Fitting a nanobody to a Nitrospirillum head-tail joining protein

The starting design is a 126-residue nanobody that rests its CDR2 and CDR3 loops against strands and neighbouring loops of the target, a head-tail joining protein from Nitrospirillum. Every structure and binding effect here is computed rather than measured.

Target sequence: MPDVFDVALDALYADPNMACDGVYTPDGGAPVAVRVVWAQPDRDFSSSNGGGVTARATIARIRTSELPAAARGAALVVDGVPYQVDKPTQPGKRRREWHLELSPL

Starting design: QVQLQESGGGLVMTGGSLRLSCAVSGRTLSSLFIAWFRQAPGKEREFVSGMFWSNPVSYSADSVKDRFTISRDKTKNTVYLQMNSLKPEDTAVYYCAAAGSRRIRYIYDPDEYDYWGQGTQVTVSS

Structure prediction before any mutation:
Amino acid sequence: MPDVFDVALDALYADPNMACDGVYTPDGGAPVAVRVVWAQPDRDFSSSNGGGVTARATIARIRTSELPAAARGAALVVDGVPYQVDKPTQPGKRRREWHLELSPL
Amino acid sequence: QVQLQESGGGLVMTGGSLRLSCAVSGRTLSSLFIAWFRQAPGKEREFVSGMFWSNPVSYSADSVKDRFTISRDKTKNTVYLQMNSLKPEDTAVYYCAAAGSRRIRYIYDPDEYDYWGQGTQVTVSS
Repeated sequence: MPDVFDVALDALYADPNMACDGVYTPDGGAPVAVRVVWAQPDRDFSSSNGGGVTARATIARIRTSELPAAARGAALVVDGVPYQVDKPTQPGKRRREWHLELSPL
Repeated sequence: QVQLQESGGGLVMTGGSLRLSCAVSGRTLSSLFIAWFRQAPGKEREFVSGMFWSNPVSYSADSVKDRFTISRDKTKNTVYLQMNSLKPEDTAVYYCAAAGSRRIRYIYDPDEYDYWGQGTQVTVSS
């Protein structure tokens, strides 16, 4: 019997209104097509002390089942817009998703 | 339920240009990833360039990304491969291929593609 959290997660990525087509390319590796969900930045407050260029992280969510490994320096094109992966993390105890902090290319 | 028909191959001199066309027919073009592959004699098919139909950003092999450009024309249901600065090593049969955009994973892998054209010969002479 599938876990209720896995079923809900897969339903999110299957929703064409919530997920986008993307291509992840590891540094020096072959590109992989992935489904991407944009994460909402969740900050209690933001510090504006960083010289005016840093406001909010751009975070892409990708299921671990689609992307077994992620690394800084990879390219991610989402819905035609290119990004560089700055910081990959896997939140939560189940590690079902990558959260990729991105910067525009 | 997707049909692909290539055209535009031929003989061209080194340094020349050629544009291949792939006419796409079937039910749902907007849900496809469409790519060009090539196969030289005695070699395996290799990925050249591809794109999502819905989003015209090209994903090209490193060996061609500065010289070849994939594009599409929605009004003609046609995908193009513009090949510039051609070299003898570009000599191959070029194939148009397609897969469902939500199913495809390894875009360089020809086994991921469900629909194939018959191929068009490109010969680059010295």

Numbering runs sequentially along each chain and follows no antibody scheme. In the binder's CDR2, Phe52 lies against target Asp21 and Val23, while Asn55 hydrogen-bonds to target Asp79. In CDR3, Arg105 pairs its backbone with that of target Ala33, and binder Tyr106, Ile107 and Tyr108 cover target Pro31 and Val32. Each variant edits the working design, the best binder so far.

The first variant is P56S/Y59I. Binder Pro56 has no steady target contact, while Tyr59 rests on target Val23 and Val77. Does the binder become less sticky?

Result: No, it is predicted to become stickier, and both edits enter the working design. Ile59 meets target Pro31, while Ser56 stays out of contact. Binder Ile107 gains target Val23 and Ala33, and Asn55 bonds to the backbone of target Asp21, though some CDR2 packing is lost. The loops may settle better overall, but neither edit can be credited alone.

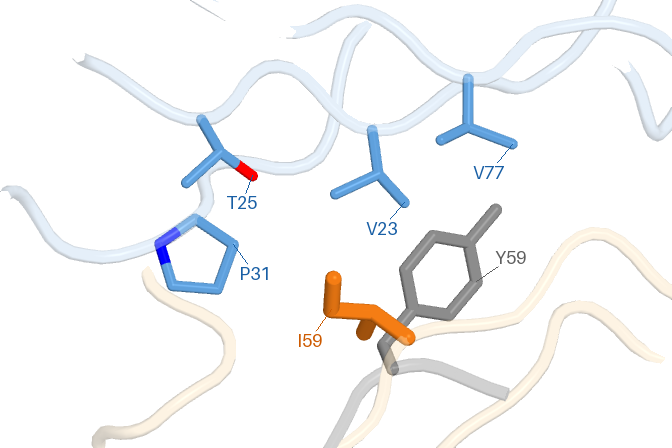
Y59I beside target Val23, Pro31 and Val77, with the old side chain gray, the new one orange and target residues blue. In every panel, a dashed line is a polar contact in that particular model; only those that persist from model to model count as bonds in the text.

In I59Y/R103G, the old Ile59 touches target Pro31, and Arg103 has no steady partner. Does this cost anything in binding?

Result: Yes, predicted binding falls sharply. The variant cannot be placed reliably on the target, so contacts cannot explain the loss.

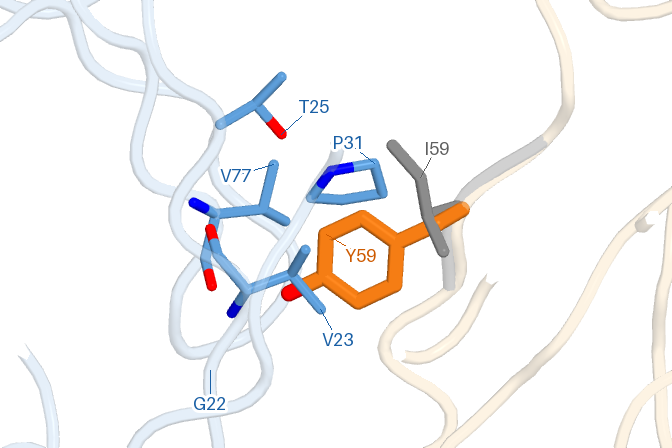
I59Y overlaid on the earlier pose, near target Val23, Pro31 and Val77.

F52L/S101A replaces a ring lying on target Asp21 and Gly22 and a serine that grazes the same aspartate. Is this favourable or unfavourable?

Result: Strongly unfavourable in the prediction, with no dependable binding position. Leucine's smaller surface may be insufficient in this setting, although the alanine could also contribute.

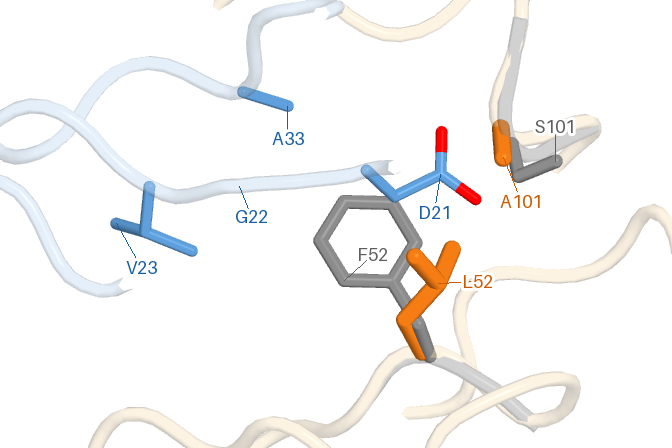
F52L/S101A overlaid on the earlier pose, near target Asp21, Gly22 and Ala33.

I59Y/R103G/E112G alters the isoleucine on target Pro31 and two charged CDR3 residues without steady contacts. Does it favour binding or disfavour it?

Result: It heavily disfavours predicted binding, and the placement is uncertain. Removing a negative charge along with the positive one does not rescue I59Y/R103G, so net charge alone seems a poor explanation.

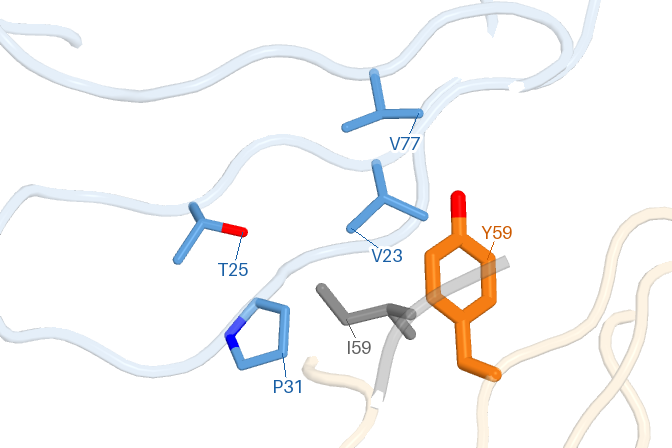
I59Y with target Val23, Thr25, Pro31 and Val77.

L29F/I59Y/R103G again changes the contact with target Pro31 and removes binder Arg103, this time enlarging Leu29, a CDR1 residue with no steady partner. Should making this variant be a priority?

Result: No, expected binding drops steeply, with no trustworthy pose to interpret. The shared I59Y/R103G pair seems poorly tolerated in this working design.

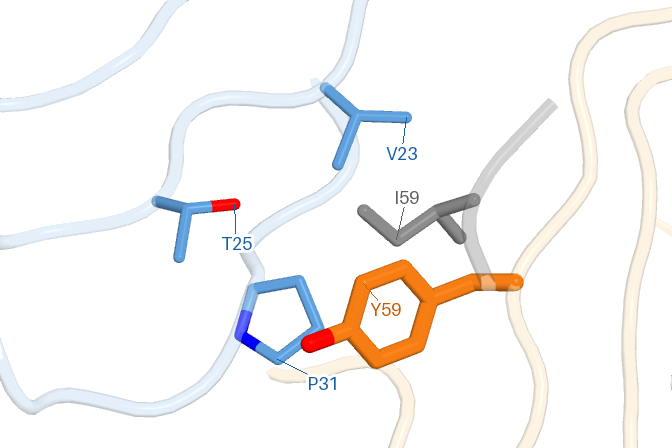
I59Y with target Val23, Thr25 and Pro31.

V57R/I59M replaces two branched side chains, which sit on target Val77 and Pro31 respectively. Does the binder lose stickiness?

Result: Yes, it is predicted to be far less sticky and finds no clear seat. A long, charged arginine may suit the nonpolar target Val77 poorly, but its effect cannot be separated from the methionine's.

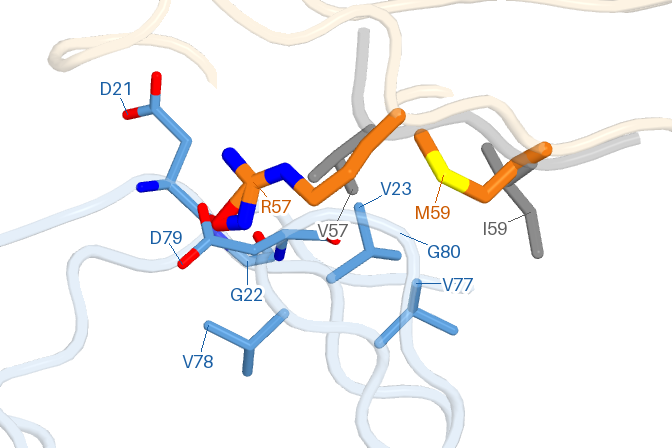
V57R/I59M with target Val23, Val77 and Asp79.

F52L/G100E/I104P changes the ring on target Asp21 and Gly22, a glycine without steady contacts, and an isoleucine brushing target Ala33. Is there a cost in binding?

Result: Yes, a large predicted one, and no reliable complex emerges. Losing glycine and adding proline both restrict a backbone, so CDR3 may be distorted.

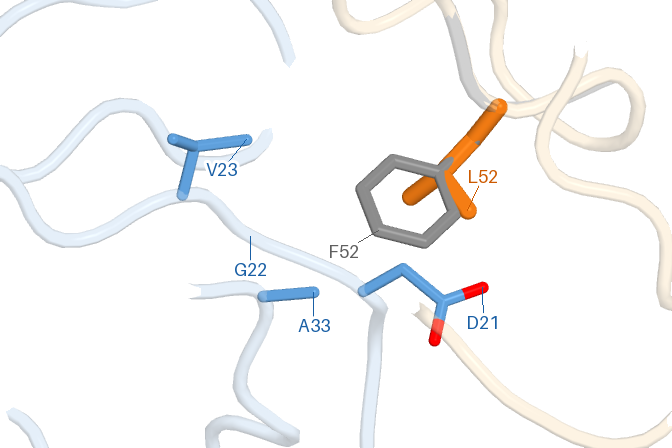
F52L overlaid on the earlier pose, near target Asp21 and Gly22.

F52Y/S58T adds a hydroxyl to the ring on target Asp21 and Gly22, and a methyl to a serine just reaching target Val77. Is that favourable or unfavourable?

Result: Unfavourable, by a wide computed margin. The pose is unresolved, but a plausible cause is a tyrosine hydroxyl that crowds the target strand or is buried without a partner.

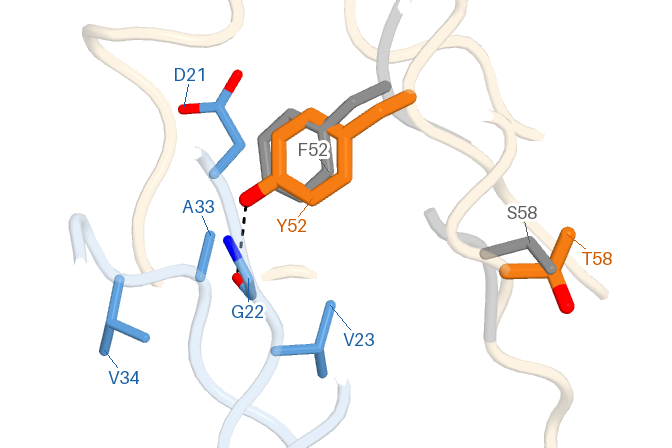
F52Y/S58T with target Asp21, Gly22, Val23 and Ala33.

In I59Y/Y108M, both old residues touch target Pro31, and Tyr108 also lies against target Ala30. Does the pair favour binding or disfavour it?

Result: It favours predicted binding, and both edits are carried forward. Tyr59 spans target Val23 and Pro31, Met108 keeps only the proline contact, and binder Phe52 gains target Ala33. Flexible methionine may leave room for the restored tyrosine. However, the earlier I59Y variants all carried R103G, so methionine's role is not isolated.

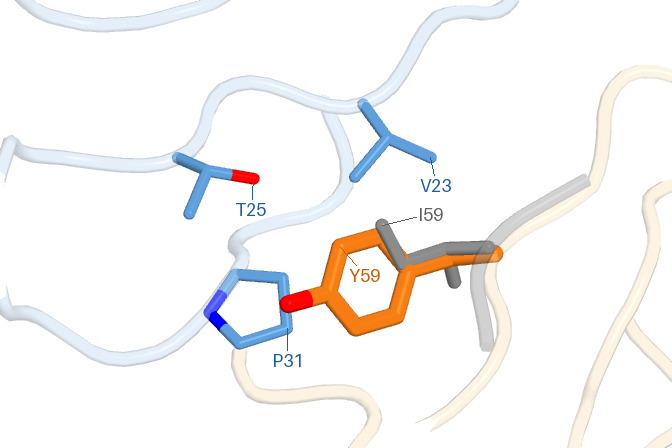
I59Y beside target Val23, Thr25 and Pro31.

R102L/R105Y/I107E rewrites CDR3. Binder Arg102 bonds to the backbone of target Ala14, near the like-charged target Arg35. Binder Arg105 pairs with target Ala33 and touches target Glu66, while Ile107 covers target Pro31 and Ala33. Does this variant deserve priority?

Result: No, modelled binding falls greatly, leaving no credible pose. Glutamate probably suits the nonpolar patch badly, and losing the arginines may remove useful polar interactions.

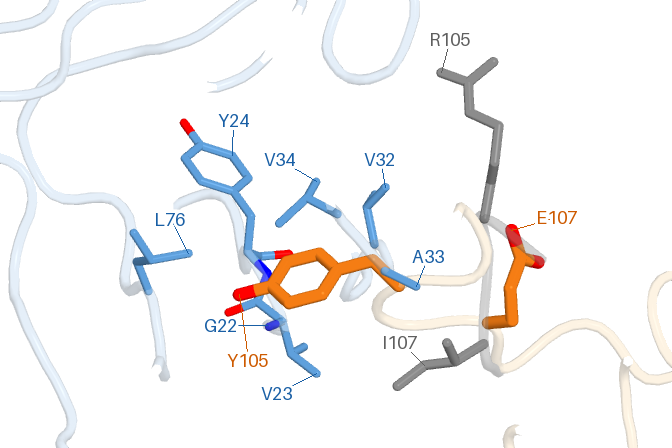
R105Y/I107E overlaid on the earlier pose, near target Val23, Val32 and Ala33.

I104F/M108V enlarges the residue grazing target Ala33 and shortens the one on target Pro31. Does the binder become less sticky?

Result: Yes, it is predicted to be less sticky. Phe104 rests on target Ala33 and Val108 retains target Pro31, while binder Val57 and Ile107 gain target Asp79 and Val32 respectively. These added contacts do not explain the decline.

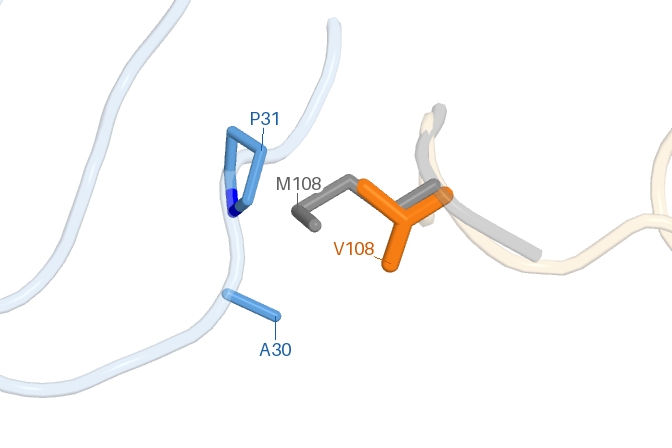
M108V with target Ala30 and Pro31.

F52L/R102E shrinks the side chain covering target Asp21, Gly22 and Ala33, and reverses the charge of the arginine bonded to target Ala14. Does binding pay a price?

Result: Yes, a heavy one in the prediction, with no settled placement. Glutamate might attract the nearby target Arg35, but its charged side chain cannot donate the arginine's hydrogen bond. Either edit could be responsible.

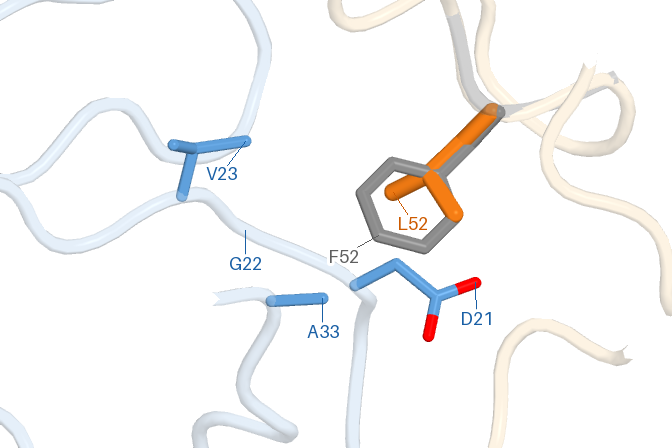
F52L overlaid on the earlier pose, near target Asp21, Gly22 and Ala33.

Consider V57F/Y59V/Y106R. Binder Val57 skims the target around Gly22, Val77 and Asp79, Tyr59 covers target Val23 and Pro31, and Tyr106 lies on target Val32. Is the combination favourable or unfavourable?

Result: Very unfavourable for predicted binding, and the pose is undetermined. The edits remove two rings from nonpolar partners and add another where space may be limited.

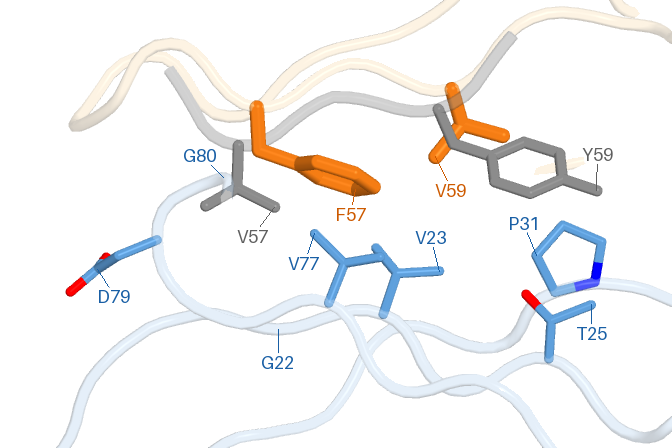
V57F/Y59V with target Val23, Pro31, Val77 and Asp79.

F52Y/Y106M alters the ring on target Asp21, Gly22 and Ala33 and removes the ring on target Val32. Does this favour or disfavour binding?

Result: It strongly disfavours computed binding, with no convincing pose. Both variants containing Tyr52 fare badly, which casts suspicion on the hydroxyl without isolating it.

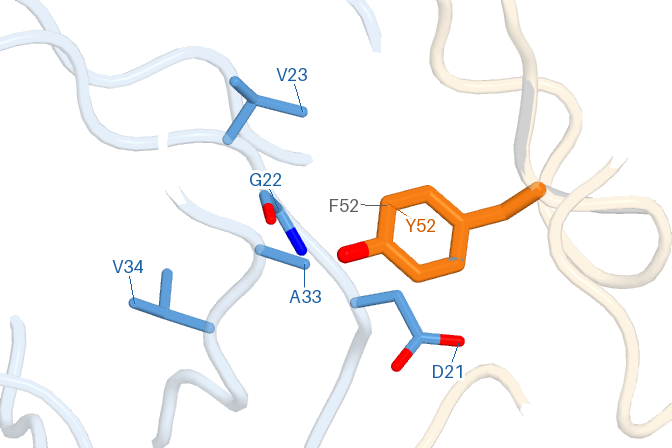
F52Y overlaid on the earlier pose, near target Asp21, Gly22 and Ala33.

V57P/Y59W/R102F replaces the lightly engaged valine, the tyrosine on target Val23 and Pro31, and the arginine bonded to target Ala14. Should it be prioritized?

Result: No, predicted binding is much weaker. Pro57 touches target Gly80, Trp59 meets target Val23 and Val77, and Phe102 lies on target Ala14 and Arg35. The new packing apparently cannot offset the lost hydrogen bonds to the target backbone at Ala14 and Asp21, or binder Phe52's lost contacts with target Gly22 and Ala33.

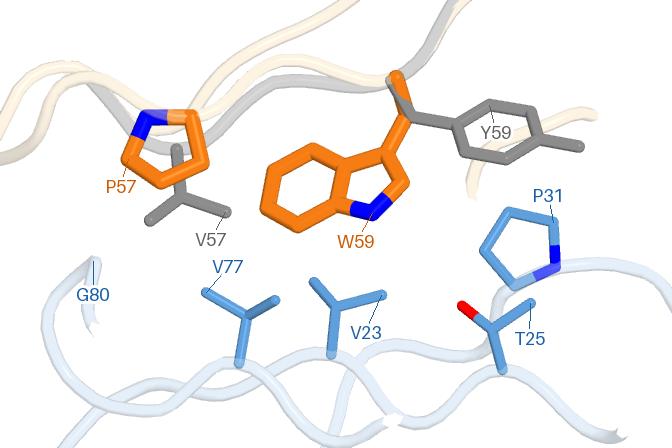
V57P/Y59W near target Val23, Val77 and Gly80, with the old binder overlaid on the new pose.

L29F/R103G/E112G changes three binder residues, none in steady contact with the target. Is the variant less sticky?

Result: No, it is predicted to be stickier and becomes the working design. Gly103 grazes target Ser65 and Glu66, while Phe29 and Gly112 have no steady partners. The pose shifts, letting binder Ser31 hydrogen-bond to target Asp21 and touch target Arg35. Binder Asn55 trades its bond to the target Asp21 backbone for one to target Asp79, and Arg105 loses its packing against target Glu66.

The benefit is probably indirect, through loop shape. Each edit appears earlier in a much poorer variant, so having all three together, or having Met108 present, may matter.

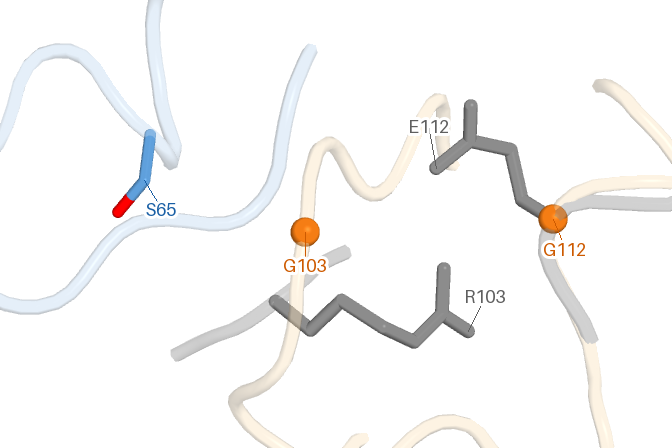
R103G/E112G and target Ser65, with the old binder overlaid on the new pose.

S31T/I104F changes the serine bonded to target Asp21 and an isoleucine now resting on target Glu66 and Pro68. Does it cost any binding?

Result: Yes, the predicted loss is large, and the binder has no reliable placement. Threonine's methyl may disturb the hydrogen bond. Phe104 also appears in an earlier losing variant, so the ring may be too bulky.

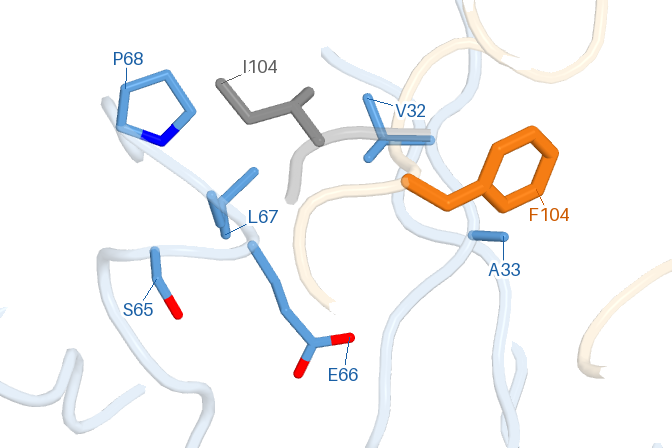
I104F overlaid on the earlier pose, near target Ala33, Glu66 and Pro68.

F52L/S101A returns in a different setting. Binder Phe52 now covers target Asp21, Gly22, Val23 and Ala33, and Ser101 brushes target Arg35 and Arg63. Is the pair favourable or unfavourable here?

Result: Neither; it looks neutral in the prediction, and the working design stays. Leu52 keeps target Asp21 and Val23, while Ala101 touches target Arg35 and forms a backbone hydrogen bond with target Arg63. Binder Ser31 and Asn55 lose their hydrogen bonds, and CDR2 packing rearranges. Gains and losses seem to balance, although the same edits are very costly in the earlier setting.

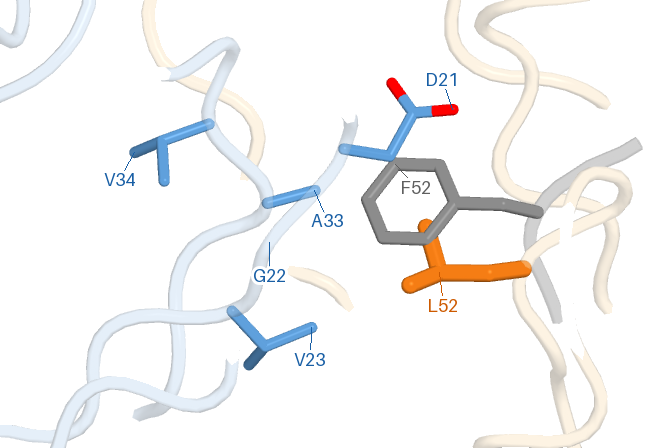
F52L with target Asp21, Gly22, Val23 and Ala33.

The best design overall carries L29F/P56S/R103G/Y108M/E112G, with position 59 back at tyrosine. Its predicted binding is far better than that of the starting design, and its modelled interface is moderately confident.

Final design: QVQLQESGGGLVMTGGSLRLSCAVSGRTFSSLFIAWFRQAPGKEREFVSGMFWSNSVSYSADSVKDRFTISRDKTKNTVYLQMNSLKPEDTAVYYCAAAGSRGIRYIMDPDGYDYWGQGTQVTVSS

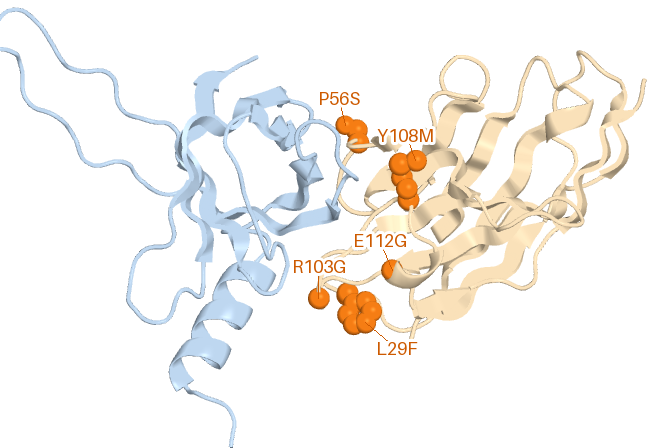
The final complex, with the target pale blue, the binder pale orange and side chains that differ from the start as orange spheres.

The predictions favour a binder that covers the target's nonpolar patch of Val23, Pro31, Val32 and Ala33. Binder Phe52, Tyr59, Tyr106, Ile107 and Met108 supply the aromatic and aliphatic surface, while the backbones of Arg105 and Ile107 pair with target Ala33 and Pro31. Around this patch, small polar side chains at binder Ser31, Ser54 and Asn55 bond to target Asp21 and Asp79. Binder Arg105 forms a salt bridge with target Glu66, and Ile104 rests against that glutamate and target Pro68.

Because every variant combines edits, the cautions are inferences. The predictions argue against tyrosine at binder position 52, phenylalanine at 104, charges at 57, 106 or 107, and replacing Arg102. Leucine at 52 and glycine at 103 are tolerated only in some settings, so the predictions favour judging such edits together with the surrounding loops.